The starting design is a 74-residue minibinder that lies across the strands and loops of its target, a YwqK family antitoxin from Empedobacter. All structures and binding effects described here are computed, and none has been measured.

Target sequence: MSKYFLFLLLICSETFVFSQFQNKQLFEEVKRYENGKIKTIIGLNEYDKREGITYEYFPNGLLFRETSYVNDKKEGMEITYFPNSVIESRGLFINDLAEGAFQYFYKNGKPFATLVFQNNLLVTAKDCYTSKGEIVYCGPINNGNGVFLKYDKKGNLISKDYYKNGVFQRSEHVEVNLKK

Starting binder sequence: MLRLEIRVIAEREDTDIYEATDLDTGESYLFTSNFLTYRGLSNAEVFLLFFDDDELDNYEIVEERPNYVELRRR

Folding the sequences together gives this model.
Amino acid sequence: MSKYFLFLLLICSETFVFSQFQNKQLFEEVKRYENGKIKTIIGLNEYDKREGITYEYFPNGLLFRETSYVNDKKEGMEITYFPNSVIESRGLFINDLAEGAFQYFYKNGKPFATLVFQNNLLVTAKDCYTSKGEIVYCGPINNGNGVFLKYDKKGNLISKDYYKNGVFQRSEHVEVNLKK
Amino acid sequence: MLRLEIRVIAEREDTDIYEATDLDTGESYLFTSNFLTYRGLSNAEVFLLFFDDDELDNYEIVEERPNYVELRRR
């Protein structure tokens, strides 16, 4: 009786301890640049898998990216920044897959475009602007097929990104204002 | 004439981090290439678009090599 009781208590105790501390035992791994500044802070769970937010930094010490993880998979928001701390992009991941609207910005903080994803596949683009805030046509993208258009500050077309079935195929560079 | 040495600081799946050093002044600038927004552009073109939208029309790319860009004001 007592022998089996102790065995059952040890099994239950280990399971209970494991369940109780699973979310409270986050570890951090810190990586640094050669100049000693922090390059990456990685949140880890008790299984040495990414858990919580991973932070990545520029060599100047400013934040470059923050990514939410659950058990090594992207789960939640990812935000990137320019070296001046202005948001470059933000969007949602579910089980490592881009999902919903991803917002992109110019370095001056004005909106660039919104790309809409489903299961990591591009569906369409919307809310496209020049860096001066003028509305522009995002291009003909329907159910992940077509072209995403990019413009200079004057509204001249500078580049085309081609998509097929939600997958990037190629870029075509328009030689108008970049080489004159 | 703007003469830049360009170094890759970090390569990531979706974004590269670069450092451009002005060879005449010694000043350095950080810039990024987001693969979703800057695809199909050279490092010189990404640099121009990144640092100042107003300067994109004002410079000509005179020479470009893997770690070097030479820009001339129009």

Binder I17, L30 and F50 rest on a largely hydrophobic target surface that includes F58, P59, F64, F82 and P83, while the binder's loop from L36 to L41 reaches target Y104, F112, F168 and H173. Binder R12, D14 and D54 form salt bridges. Each candidate makes substitutions in the running best binder, initially this design, and is compared with it.

Do D54S and E60W together weaken binding? No, predicted binding looks unaffected, so neither is kept. Serine gives up the aspartate's salt bridges to target K132 and K153, while the tryptophan gains contact with target K179 and K180. Either the effects cancel or neither matters much.

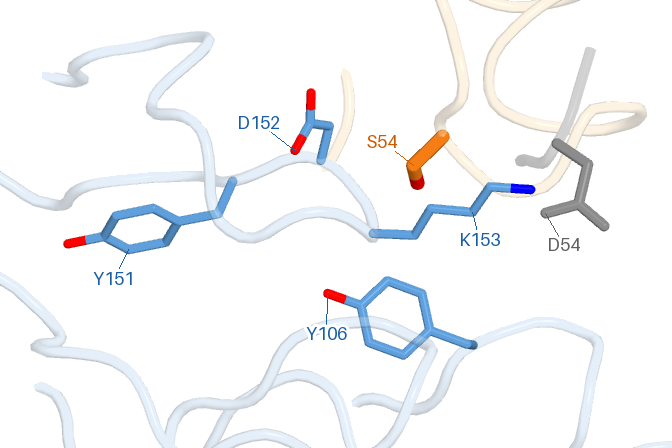
D54S near target D152 and K153, with the old binder laid onto the new pose, the old side chain gray, the new one orange and target residues blue. The close-ups each come from a single predicted structure, whose polar contacts are dashed; the discussion ignores those that don't recur across predictions.

Is binding preserved with I17W and F31I? Yes, it is predicted to be essentially preserved, and the running best stands. Tryptophan keeps the isoleucine's contacts with target F58 and F64 and adds P59, suggesting room for a large ring. Binder I9 and L30 lose P59, however, and position 31 loses a faint contact with target P83.

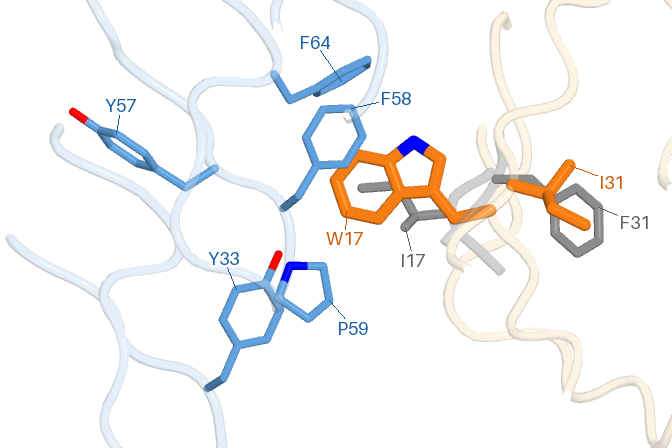
I17W and F31I, with target F58, P59 and F64.

What's the verdict on L30T? Unfavourable, with weaker predicted binding, so leucine stays. From its strand, leucine covers target P59, N60 and P83; with threonine, the binder cannot be placed reliably. A short, polar side chain probably covers these prolines too poorly.

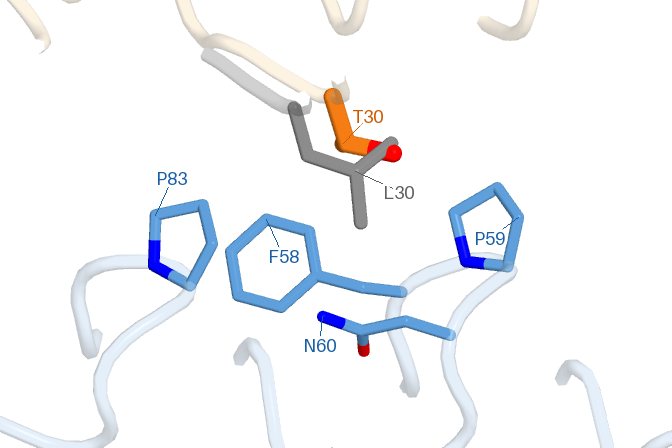
L30T beside target P59, N60 and P83.

Does D57N weaken binding? No, the prediction is about the same, and the substitution is left behind. Aspartate and asparagine both only graze target K153, so this loop's charge seems to contribute little here.

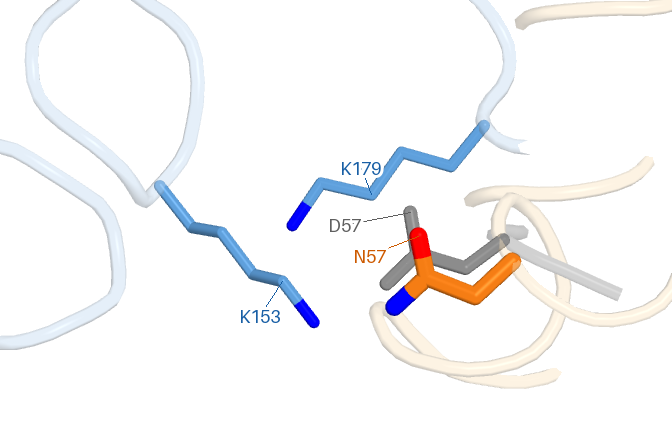
D57N near target K153 and K179, with the old binder laid onto the new pose.

Is binding preserved in the R39V variant? No, it is predicted to fall, and arginine is retained. The arginine lies against target F168, whereas valine leaves the binding arrangement uncertain. Reaching that ring from the loop may take a long side chain.

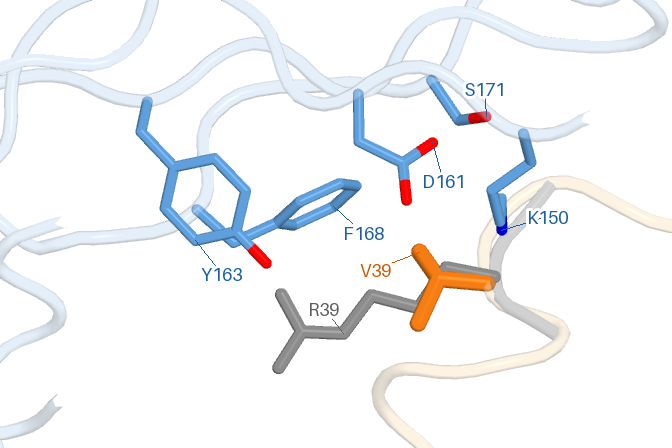
R39V with target K150, D161 and F168.

How does Y38F fare? It is neutral in the prediction and is not adopted. Tyrosine brushes target F82, E88 and K150, and phenylalanine makes no lasting contact. Binder R39 gains a salt bridge to target D161 but also nears the like-charged K150. The hydroxyl appears dispensable.

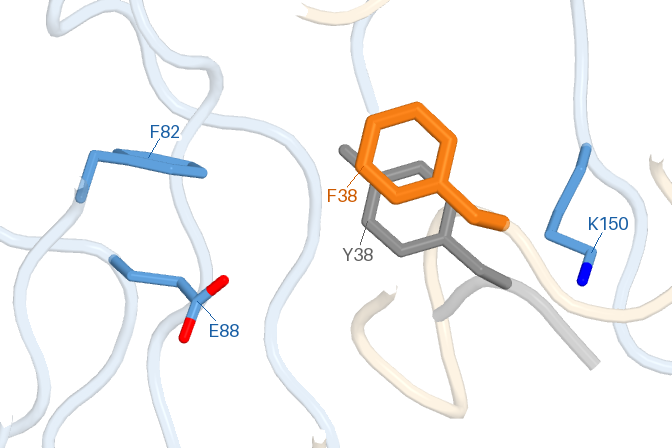
Y38F near target F82, E88 and K150.

Do I17L and D53A weaken binding? Yes, the predicted loss is large, and both are discarded. Beforehand, I17 touches target F58 and F64, and D53 lies against target K153 with a backbone hydrogen bond; afterwards, no dependable pose emerges. Leucine may suit the strand less than the beta-branched isoleucine, or alanine may unsettle the loop, but the pair cannot be separated.

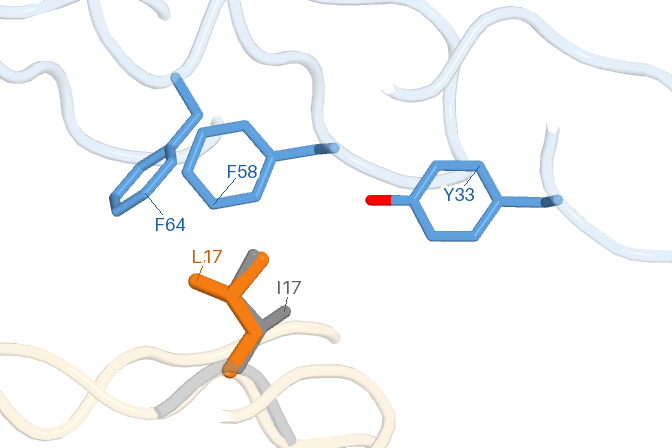
I17L with target Y33, F58 and F64.

Is binding preserved with R12K and D14E? Yes, computed binding is much the same, leaving the running best unchanged. Lysine repeats the arginine's salt bridge to target E56 and contact with F64, and glutamate repeats the aspartate's bridge to target R65. With charges conserved, these loop positions seem tolerant of a change in shape.

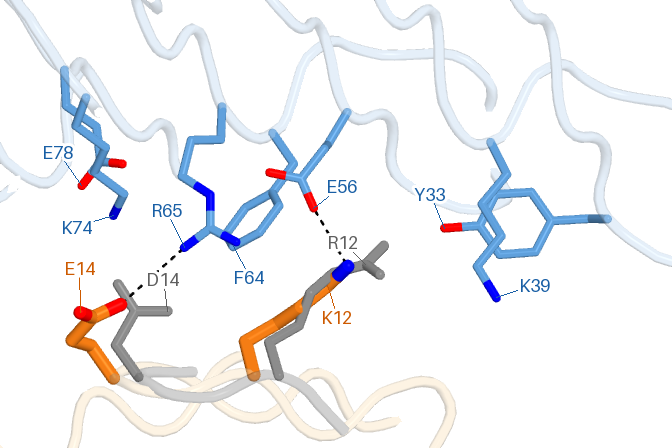
R12K and D14E with target E56, F64 and R65.

What's the verdict on T15A with L30Y? Favourable: predicted binding improves, and this candidate becomes the running best. Alanine largely withdraws from target F64, while tyrosine keeps the leucine's contacts with target P59 and N60 but not P83. Binder F35 now meets target F64, T80 and F82. An aromatic ring suits a proline surface, and the smaller alanine may make room for F35, though neither substitution is tested alone.

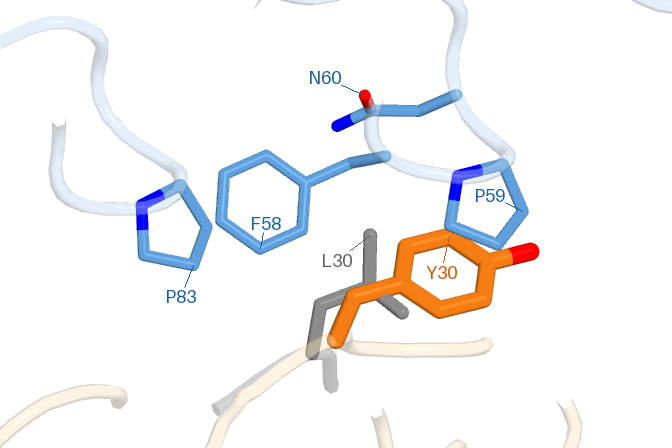
L30Y with target P59, N60 and P83.

Does D14K weaken binding? Yes, it is predicted to, so aspartate stays. The salt bridge to target R65 disappears and lysine finds no steady partner. The binder shifts, and its R12 loses target E56 and F64. Since the earlier glutamate is tolerated, negative charge is probably what this position needs.

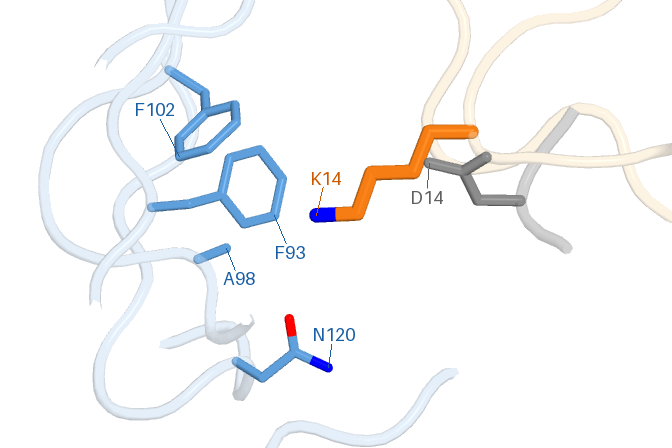
D14K with target F93, A98, F102 and N120, the old binder laid onto the new pose.

Is binding preserved with I17T and D57E? No, the prediction is weaker, and neither goes forward. Threonine still touches target F58. Binder D57, which in the running best bridges target K153 and K154, keeps only K153 as glutamate. Binder F35 also loses target F64, T80 and F82. Reduced hydrophobicity at position 17 could contribute, but either substitution may be responsible.

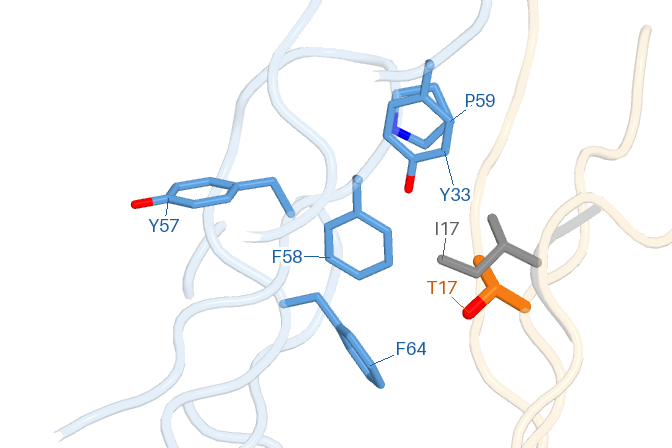
I17T with target F58, P59 and F64.

How do R12T and Y38K fare? Predicted binding improves, and both join the running best. Threonine trades the arginine's contacts with target E56 and F64 for a hydrogen bond to R65, while lysine gives up the tyrosine's contact with target F82. The binder shifts, its N34 bonding to target E88 as its F35 leaves F64, T80 and F82. Removing a positive charge near target R65 may help, although the gain belongs to the pair.

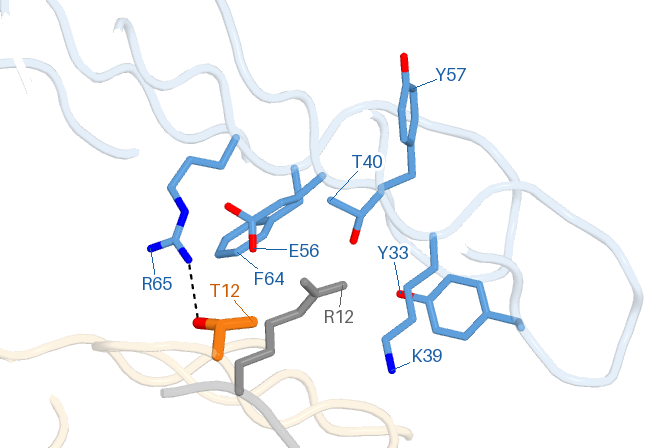
R12T with target E56, F64 and R65.

Does D54L weaken binding? No, it is predicted to strengthen it, and leucine is carried forward. Neither the aspartate, in this pose, nor the leucine touches the target steadily, and binder I9 and T32 lose target P59 and F58, respectively. The contacts do not explain the gain.

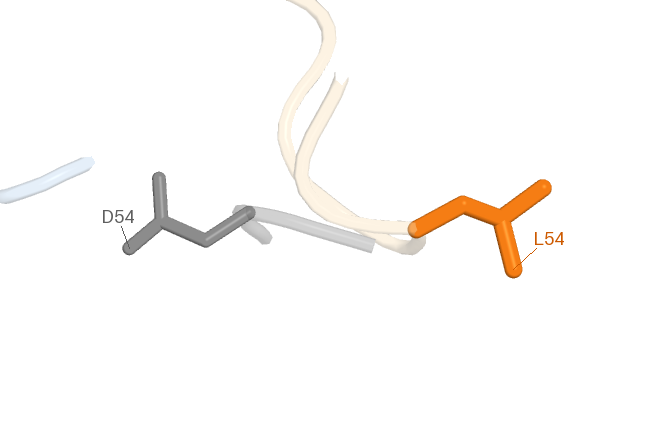
D54L, with the old binder laid onto the new pose and no target residue close enough to draw.

Is binding preserved with T32V and T37K? No, modelled binding is reduced, and both are dropped. Valine adds target F58 to the threonine's contact with F64. Lysine leaves target F112 for F168 and a salt bridge to D161, but sits near the positive K150. The binder shifts and its N34 loses target E88 and Y104, which may outweigh the new contacts.

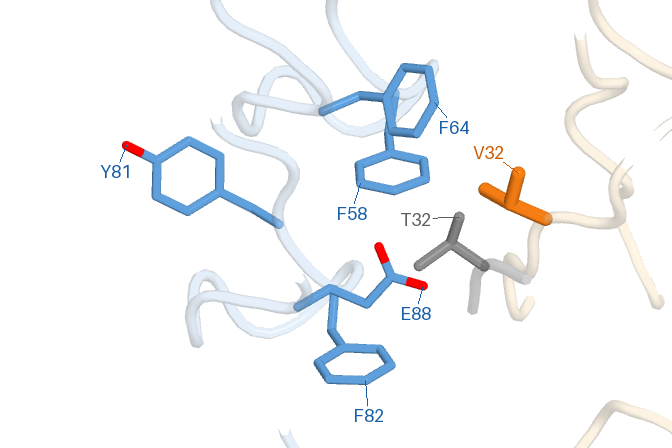
T32V with target F58, F64 and E88.

What's the verdict on A10D with T32V? Unfavourable, with weaker predicted binding, so the running best stands. Alanine only skims target K39, whereas aspartate brings negative charge close to target E56, a likely repulsion. Valine extends beyond target F64 to F58, F82 and E88, yet binder F35 loses target F117 and binder R39 loses its backbone bond to target K150. T32V appears in two weaker candidates, but never alone, so its own effect remains uncertain.

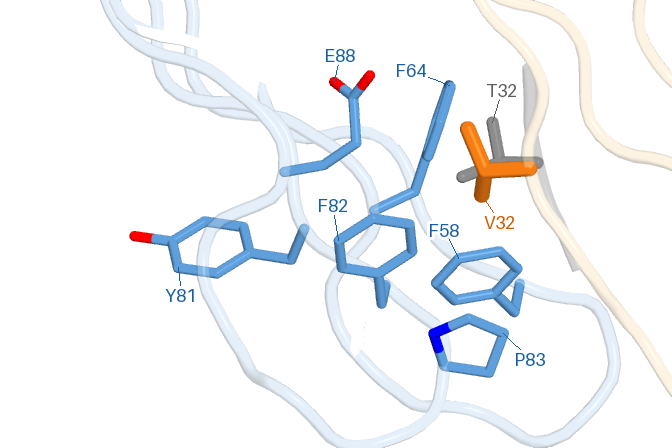
T32V with target F58, F64, F82 and E88.

The best design overall carries R12T, T15A, L30Y, Y38K and D54L. It is predicted to bind far better than the start, with a confidently modelled interface.

Final binder sequence: MLRLEIRVIAETEDADIYEATDLDTGESYYFTSNFLTKRGLSNAEVFLLFFDDLELDNYEIVEERPNYVELRRR

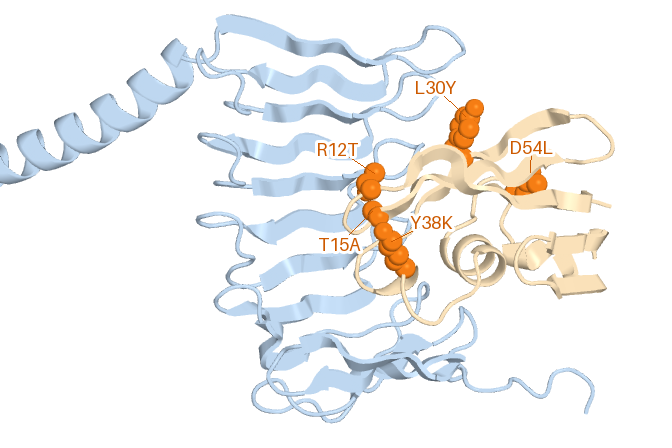
The final complex, with the target pale blue, the binder pale orange and side chains that differ from the start as orange spheres.

The predictions favour a binder that covers this target's aromatic and proline surfaces: isoleucine at 17 against target F58 and F64, with tryptophan apparently tolerated, and a large side chain such as tyrosine at 30 against target P59 and N60. In the final model, hydrophobic F35 and L36 cover target Y104 and L115, and L49 and F50 meet target Y106, though none of these binder positions is varied. The long R39 lies on target F168, and binder N34 and E45 hydrogen-bond to target E88 and H173.

Facing target R65, the predictions favour an acid at binder position 14, with threonine at 12 as a hydrogen-bond partner. Leucine is favoured at 54 despite making no steady contact. They argue against short side chains at 30 or 39 and positive charge at 14. Less certainly, because they come only in pairs, they also argue against leucine or threonine at 17, alanine at 53, valine at 32, lysine at 37 and an acid at 10.